# Substitutions in a nanobody against a plasmid stabilization protein

The target is a plasmid stabilization protein from Pseudomonadota.

Target sequence: MPSYRIEIAKQAQKQLRRLPVRVQENIAEKIAILGINPVNPGLDIKRLVNNPLGEFRLRVGNYRVIFNRDDTIRIIQIILIGHRKLIYK

Starting nanobody, numbered sequentially: DVQLVESGGGLVQPGGSLRLSCAASGRTFRIIFMGWFRQAPGKEREFIGAISLSRGTKYYALSEKGRFTISRDNSKNTLYLQMNSLRPEDTAVYYCAAPRRLYEGSRLFEFYWGQGTLVTVSS

In silico complex, binder last:
Amino acid sequence: MPSYRIEIAKQAQKQLRRLPVRVQENIAEKIAILGINPVNPGLDIKRLVNNPLGEFRLRVGNYRVIFNRDDTIRIIQIILIGHRKLIYK
Amino acid sequence: DVQLVESGGGLVQPGGSLRLSCAASGRTFRIIFMGWFRQAPGKEREFIGAISLSRGTKYYALSEKGRFTISRDNSKNTLYLQMNSLRPEDTAVYYCAAPRRLYEGSRLFEFYWGQGTLVTVSS
């Protein structure tokens, strides 16, 4: 059973589907691990300070996954998924 | 439509080794990675490690660094867990799990779970 429930915003779902299939699979894998073990050393996570997009950034190659995490109810909300050059614009 | 069957559990002495297997069958093309979990009596289910089926990337929980090794047999859709230097606190039911692909119409991951295999480490 996953440690955190993963909820994926409709915008993030659409963004993911536009990516090449191998990229979709890699991102989906990292998101699954994020829910199972969010402190896993195989995840490249950075806390975003004062960023209106979200609280954390997961790096997957040239792509970024922006997410919020609520440790009280154990939910991770995936907000945005996109290429590093485009996601902050 | 994926079935996971664990095997290899049993009684082993402290310091011993054991190799668990997990065979996947059915619509296995829907699986992005496979992983091992365990649940000791009175505790929450605990992640051990996982391996990507397409990329071979391995993920290990920090709790038992270096004693457990995950591997797979590409030709047989079989996941292995090699456990060395076993301790009484490793006594648990060990589960194999696999998440479905993310975008099969689900906002949440769905997981396939095996029935589990009991490992007892005792003198």

Every structure and change in binding described here is computed, not measured.

## Candidate 1

Tyr103Met and Glu104Ser replace two residues in the binder's CDR3 that have no steady target contact. Is the pair positive, negative, or null for affinity?

Result: Strongly positive, by prediction, and this becomes the baseline. Met103 makes a backbone hydrogen bond to target Arg17, while Ser104 stays free. Nearby, Arg101 gains a hydrogen bond to target Gln24, and Ser106 pairs backbones with target Ile8. The loop seems better seated, though neither substitution can be credited alone.

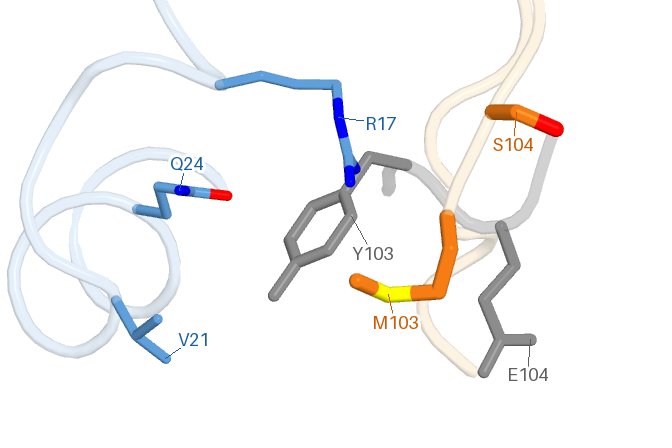
Tyr103Met and Glu104Ser, with old side chains gray, new ones orange, and target Arg17, Val21 and Gln24 blue. Dashes in these pictures mark polar contacts in a single prediction; the discussion ignores those that don't recur across predictions.

## Candidate 2

Binder Thr57 in CDR2 grazes target Glu29, and Arg107 in CDR3 grazes target Ile8. Is Thr57Asn with Arg107Gln deleterious to binding?

Result: Yes, it is predicted to be highly deleterious. Asn57 hydrogen-bonds to target Glu29, and Gln107 brushes target Ile6. These contacts do not explain the loss.

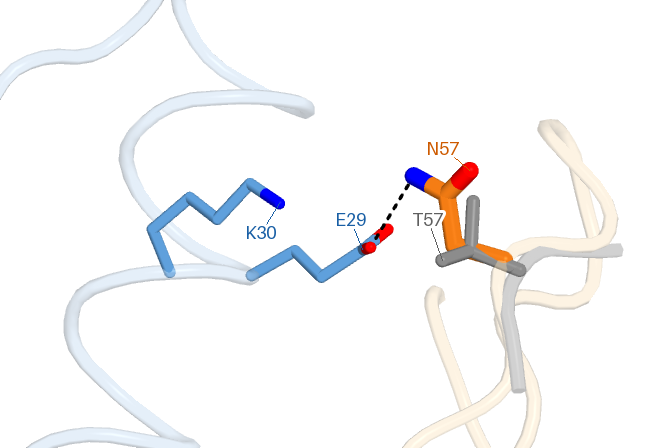
Thr57Asn with target Glu29 and Lys30.

## Candidate 3

In CDR2, Arg55 lies against target Asn26, near the like charge of target Arg22. In CDR3, Gly105 skims target Ile8 and Gln13, and Phe111 rests on target Ile36. Is Arg55Thr with Gly105Asn and Phe111Met an upgrade?

Result: No, a large predicted downgrade. The new residues make faint contact at most, and the hydrogen bonds to target Gln24 and Ile8 disappear. Losing glycine's flexibility may unsettle CDR3, but its effect is not isolated.

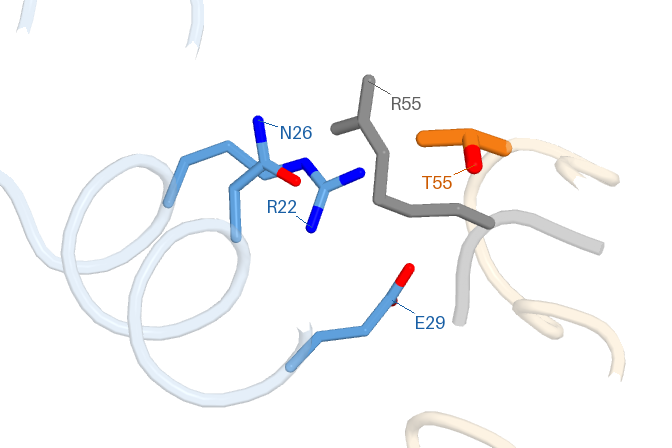
Arg55Thr with target Arg22, Asn26 and Glu29.

## Candidate 4

In CDR1, Ile32 meets target Glu29, and Phe33 covers target Ala32, Ile33 and Ile36. Ser106 in CDR3 pairs backbones with target Ile8. Are Ile32Val, Phe33Val and Ser106Arg together positive, negative, or null for affinity?

Result: Positive, as modelled, and all three join the baseline. Val32 contacts target Ala28 and Glu29, while Val33 only grazes that helix. Arg106 keeps the backbone bond and adds a salt bridge to target Glu7, and Arg101 settles against target Leu16 and Gln24. A better anchored CDR3 may outweigh the lost aromatic packing.

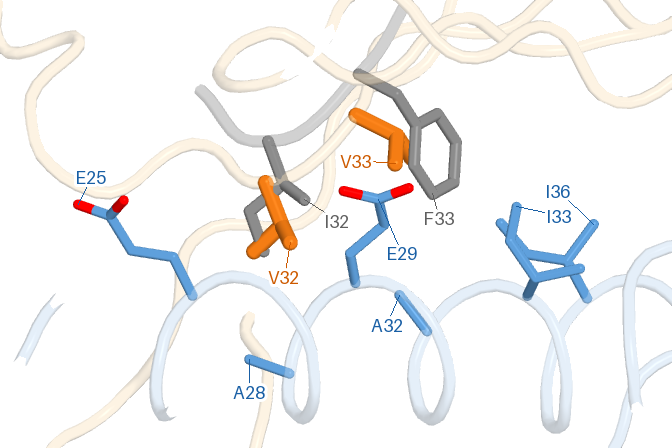
Phe33Val and Ile32Val with target Ala28, Glu29, Ala32, Ile33 and Ile36.

## Candidate 5

Ser52 in CDR2 hydrogen-bonds to target Glu29. In CDR3, Leu108 and Phe109 share a hydrophobic patch formed by target Ile6, Ile8, Ala28, Ile31 and Ala32. Is Ser52Lys with Leu108Ile and Phe109Leu deleterious?

Result: Yes, severely so in the prediction. No reliable pose emerges, so new contacts cannot be read. Lysine may be too long for serine's place, or the reshaped hydrophobic pair may fit poorly.

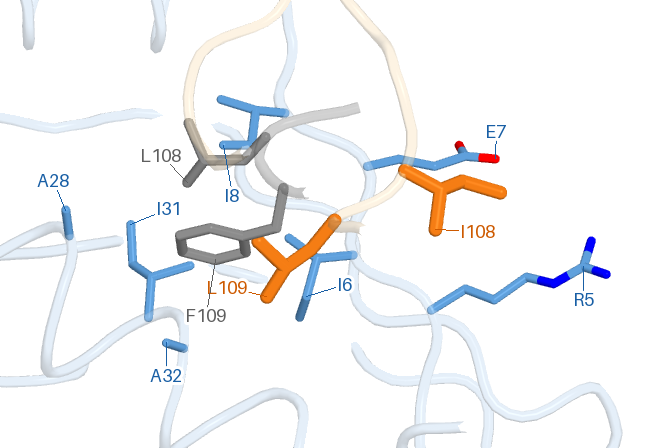
Phe109Leu and Leu108Ile with target Ile6, Ile8, Ala28, Ile31 and Ala32.

## Candidate 6

Three binder arginines engage the target: Arg55 at its Asn26, Arg101 at its Leu16 and Gln24, and Arg106 at its Glu7 and Ile8. Is Arg55Ser with Arg101Glu and Arg106Val an upgrade?

Result: No, a steep computed downgrade. Glu101 finds no steady partner, and Ser55 and Val106 make only glancing contacts. The salt bridge goes, as do the backbone bonds to target Ile8, Gln13 and Arg17, suggesting that CDR3 loses its polar anchors.

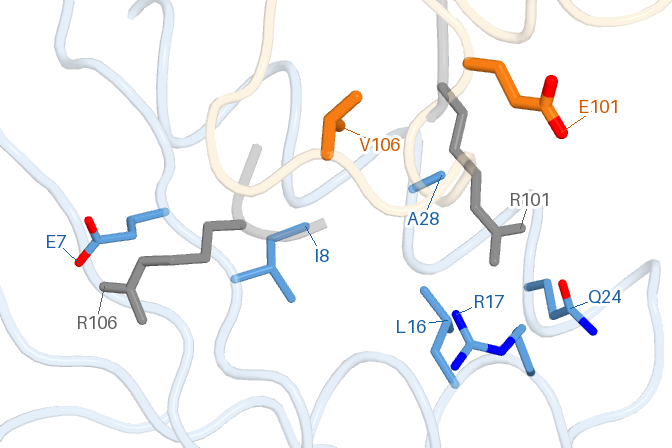
Arg101Glu and Arg106Val with target Glu7, Ile8, Leu16 and Gln24.

## Candidate 7

Binder Ser52 bonds to target Glu29, Leu102 in CDR3 makes a backbone bond to target Gln13, and Phe109 sits on the hydrophobic patch. Are Ser52Asn, Leu102Ser and Phe109Tyr positive, negative, or null for affinity?

Result: Strongly negative, by prediction, with no dependable pose. Burying tyrosine's hydroxyl among nonpolar residues could be costly, but the other substitutions may contribute.

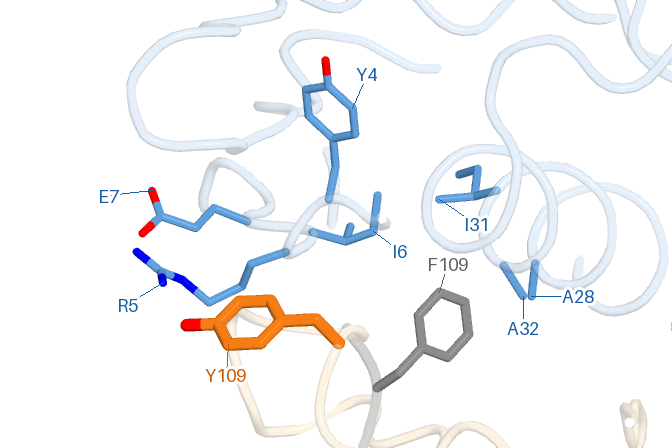
Phe109Tyr laid onto the baseline pose, with target Ile6, Ala28, Ile31 and Ala32.

## Candidate 8

In CDR2, Arg55 touches target Asn26, while Tyr59 hydrogen-bonds to target Glu29 and Lys30 and lies against target Ile33, Asn40 and Gly42. Is Arg55Tyr with Tyr59Met deleterious?

Result: Yes, it is modelled as highly deleterious. The binder docks differently, with Tyr55 on target Glu29, Ala32, Ile33 and Ile36, and Met59 on target Ile6 and Ile31. Methionine lacks the ring and hydroxyl that probably help hold the original pose.

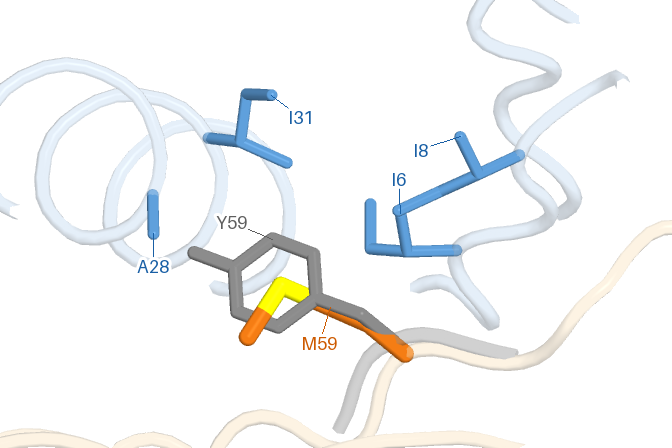
Tyr59Met with target Ile6, Ile8, Ala28 and Ile31, the baseline binder laid onto the new pose.

## Candidate 9

Binder Val32 contacts target Ala28 and Glu29, Tyr59 bonds to target Glu29 and Lys30, and Phe111 meets target Ile36. Is Val32Leu with Tyr59Lys and Phe111Thr an upgrade?

Result: No, a predicted downgrade. Leu32 also reaches target Glu25, but Lys59 and Thr111 have no steady contacts. Binder Ser54 and Tyr60 gain hydrogen bonds to target Glu29, perhaps partly offsetting the lost aromatic packing.

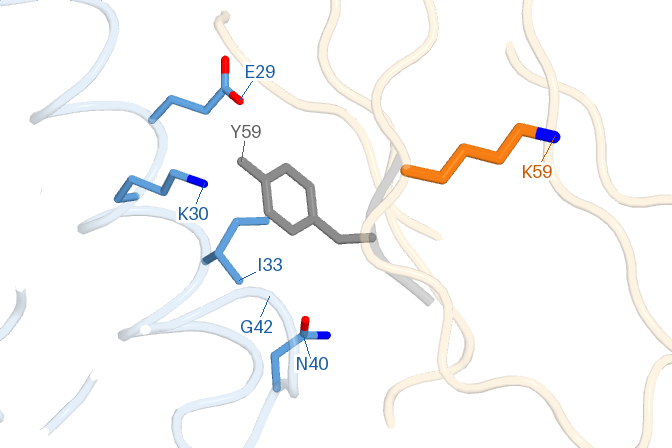
Tyr59Lys with target Glu29, Lys30, Ile33, Asn40 and Gly42.

## Candidate 10

In CDR2, Ala50 grazes target Ile33, while Ser52 and Tyr59 both bond to target Glu29. Are Ala50Phe, Ser52Lys and Tyr59Ala positive, negative, or null for affinity?

Result: Strongly negative, as computed, and the pose is uncertain. Enlarging two small residues while removing the tyrosine ring plausibly spoils the fit against the target helix.

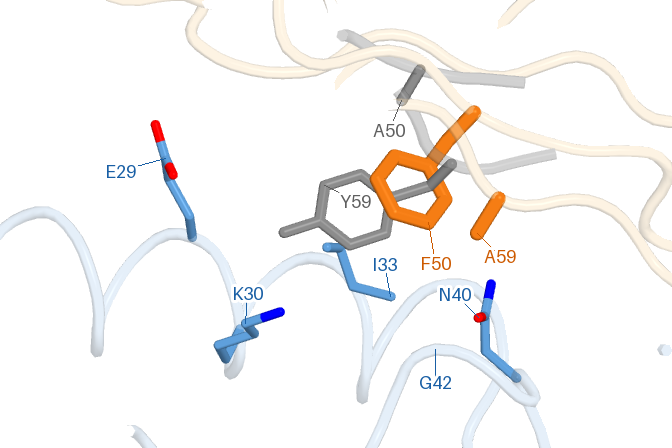
Tyr59Ala and Ala50Phe with target Glu29, Lys30, Ile33, Asn40 and Gly42.

## Candidate 11

Binder Val32 touches target Ala28 and Glu29, Met103 holds target Arg17, and Arg106 holds target Glu7 and Ile8. Is restoring the starting residues, through Val32Ile, Met103Tyr and Arg106Ser, an upgrade?

Result: No, a large modelled downgrade. Ile32 retains only target Ala28, Tyr103 just brushes that residue, and Ser106 has no steady contact. Binder Arg101 also releases target Leu16 and Gln24, which suggests that the CDR3 contacts depend on one another.

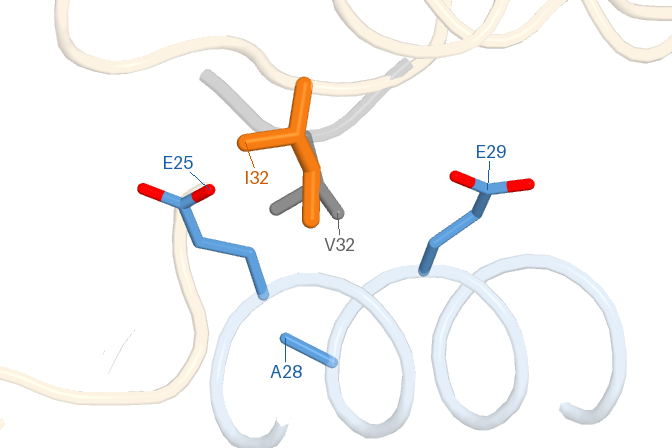
Val32Ile with target Glu25, Ala28 and Glu29.

## Candidate 12

Binder Arg55 rests on target Asn26, and Arg107 skims target Ile6, Ile8 and Gln13. Is Arg55Ser with Arg107Gln deleterious?

Result: Yes, predicted binding falls sharply. Both new residues make only light contact. Binder Leu108 gains a backbone bond with target Ile6, but Arg101 loses target Leu16 and Gln24. Candidate 2 shares Arg107Gln, so this arginine may help indirectly, through charge or loop shape.

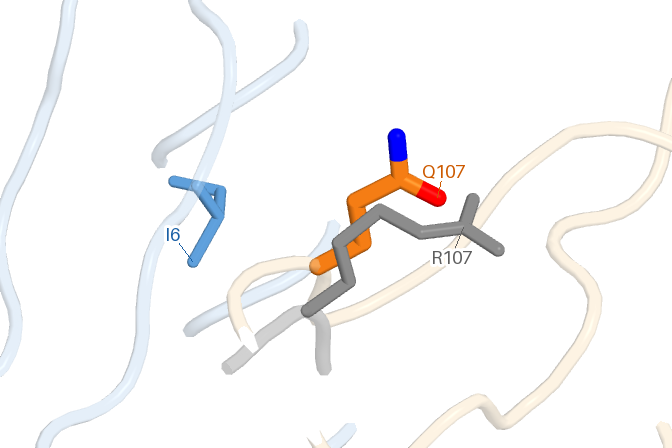
Arg107Gln with target Ile6.

## Candidate 13

In CDR3, Ser104 grazes target Gln13, Arg106 bonds to target Glu7 and Ile8, and Phe111 touches target Ile36. Are Ser104Gln, Arg106Tyr and Phe111Ile positive, negative, or null for affinity?

Result: Strongly negative, by prediction. Gln104 and Ile111 make little or no contact. Tyr106 lies against target Ala9 and Lys10 without the salt bridge or backbone bond, and binder Arg101 disengages. The new packing seems a poor replacement for those polar links.

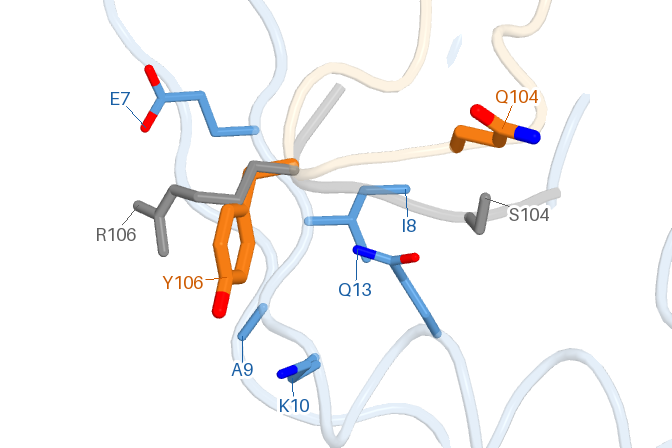
Arg106Tyr and Ser104Gln with target Glu7, Ile8, Ala9, Lys10 and Gln13.

## Candidate 14

Binder Arg101 engages target Leu16 and Gln24, while Leu108 and Phe109 cover the hydrophobic patch. Is Arg101Gly with Leu108Phe and Phe109Trp deleterious?

Result: Yes, it is expected to be deleterious. Gly101 loses contact, Phe108 shifts to target Arg5 and Glu7, and the backbone bonds to target Ile8 and Gln13 vanish. Trp109 pairs backbones with target Ile6 and extends to target Ile8 and Leu16. The patch apparently has room for a larger ring, but the added contacts do not make up for the losses.

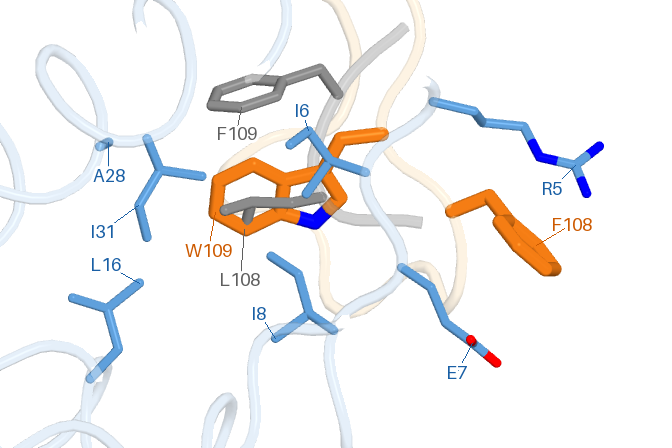
Phe109Trp and Leu108Phe with target Arg5, Ile6, Glu7, Ile8, Leu16, Ala28 and Ile31.

## Candidate 15

Binder Ala50 skims target Ile33, and Arg101 contacts target Leu16 and Gln24. Is Ala50Val with Arg101Tyr an upgrade?

Result: No, a large predicted downgrade. Tyr101 preserves arginine's contacts and adds target Ala28, and Val50 still only skims target Ile33. However, binder Arg55 leaves target Asn26, and Tyr59 leaves target Glu29. The cost may therefore lie in CDR2, though either substitution could cause it.

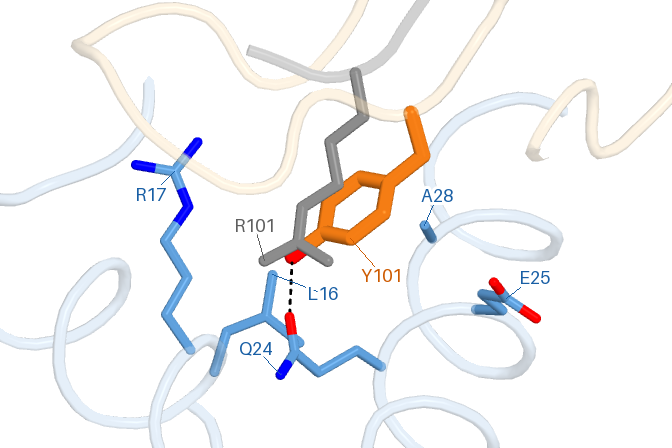
Arg101Tyr with target Leu16, Gln24 and Ala28.

## Candidate 16

Binder Arg55 meets target Asn26, and Phe109 nestles among target Ile6, Ala28, Ile31 and Ala32. Are Arg55Ser and Phe109Tyr positive, negative, or null for affinity?

Result: Strongly negative, as modelled. Ser55 grazes target Glu29, Tyr109 retains only target Ile6, and Arg101 loses its bond to target Gln24. As in candidate 7, a hydroxyl may be unwelcome on this nonpolar surface.

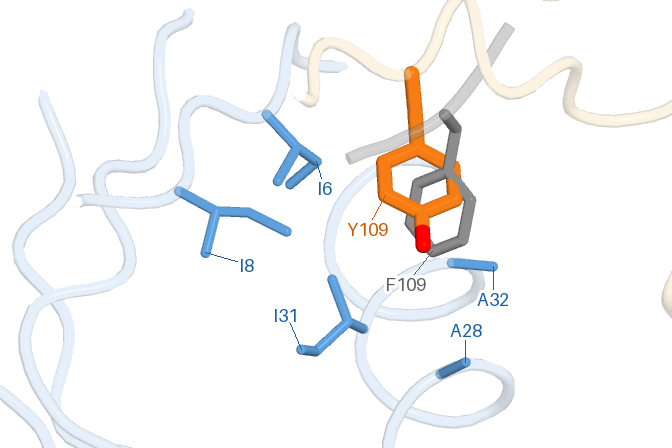
Phe109Tyr with target Ile6, Ile8, Ala28, Ile31 and Ala32.

## Candidate 17

Binder Arg55 touches target Asn26, Thr57 brushes target Glu29, and Phe111 rests on target Ile36. Is Arg55Ser with Thr57Asn and Phe111Thr deleterious?

Result: No, it is predicted to be about neutral, and the baseline stays. Ser55 and Asn57 both hydrogen-bond to target Glu29, perhaps balancing the packing lost at Thr111. Since Arg55Ser and Thr57Asn are tolerated here, suspicion falls more on Arg107Gln in candidates 2 and 12, and on Phe109Tyr in candidate 16.

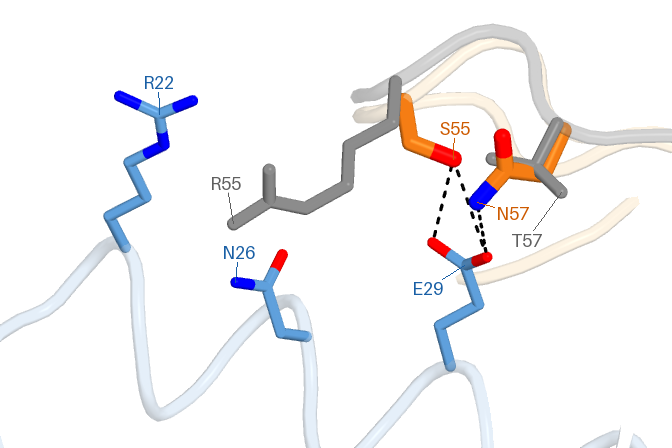
Arg55Ser and Thr57Asn with target Arg22, Asn26 and Glu29.

## What this target wants from a binder

The best design is candidate 4, which carries Ile32Val, Phe33Val, Tyr103Met, Glu104Ser and Ser106Arg. Its modelled interface is confident, and it is predicted to bind far better than the start.

Final sequence: DVQLVESGGGLVQPGGSLRLSCAASGRTFRIVVMGWFRQAPGKEREFIGAISLSRGTKYYALSEKGRFTISRDNSKNTLYLQMNSLRPEDTAVYYCAAPRRLMSGRRLFEFYWGQGTLVTVSS

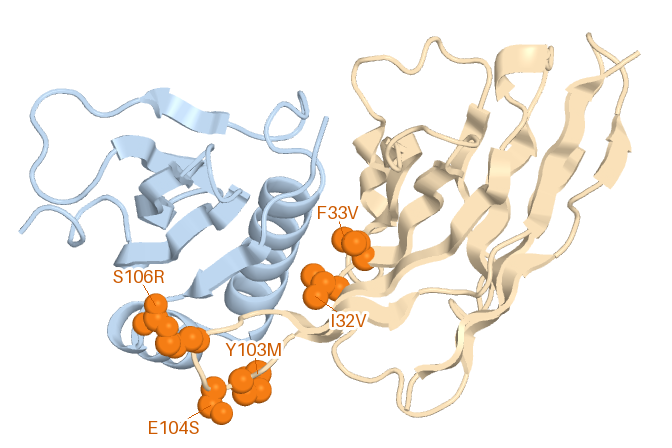
The final complex, with the target pale blue, the binder pale orange, and side chains that differ from the start as orange spheres.

The predictions favor a CDR3 with both polar anchors and hydrophobic packing. Arg106 pairs with target Glu7 and Ile8, Arg101 reaches target Leu16 and Gln24, and Leu102 and Met103 make backbone bonds to target Gln13 and Arg17. Nonpolar Leu108 and Phe109 cover the patch around target Ile6 and Ile31.

Along the target helix, they favor binder Tyr59 for its ring and hydroxyl, a small hydrogen-bond donor at position 52 facing target Glu29, and an aliphatic residue at binder position 32. Framework Phe37 and Phe47 cover target Ile36. Binder positions 55, 57 and 111 appear more tolerant, at least when changed together.

Because every candidate combines substitutions, the cautions are inferences. The predictions argue against removing the binder's arginines at 101, 106 or 107, replacing Tyr59, enlarging positions 50 or 52, and adding a hydroxyl at 109.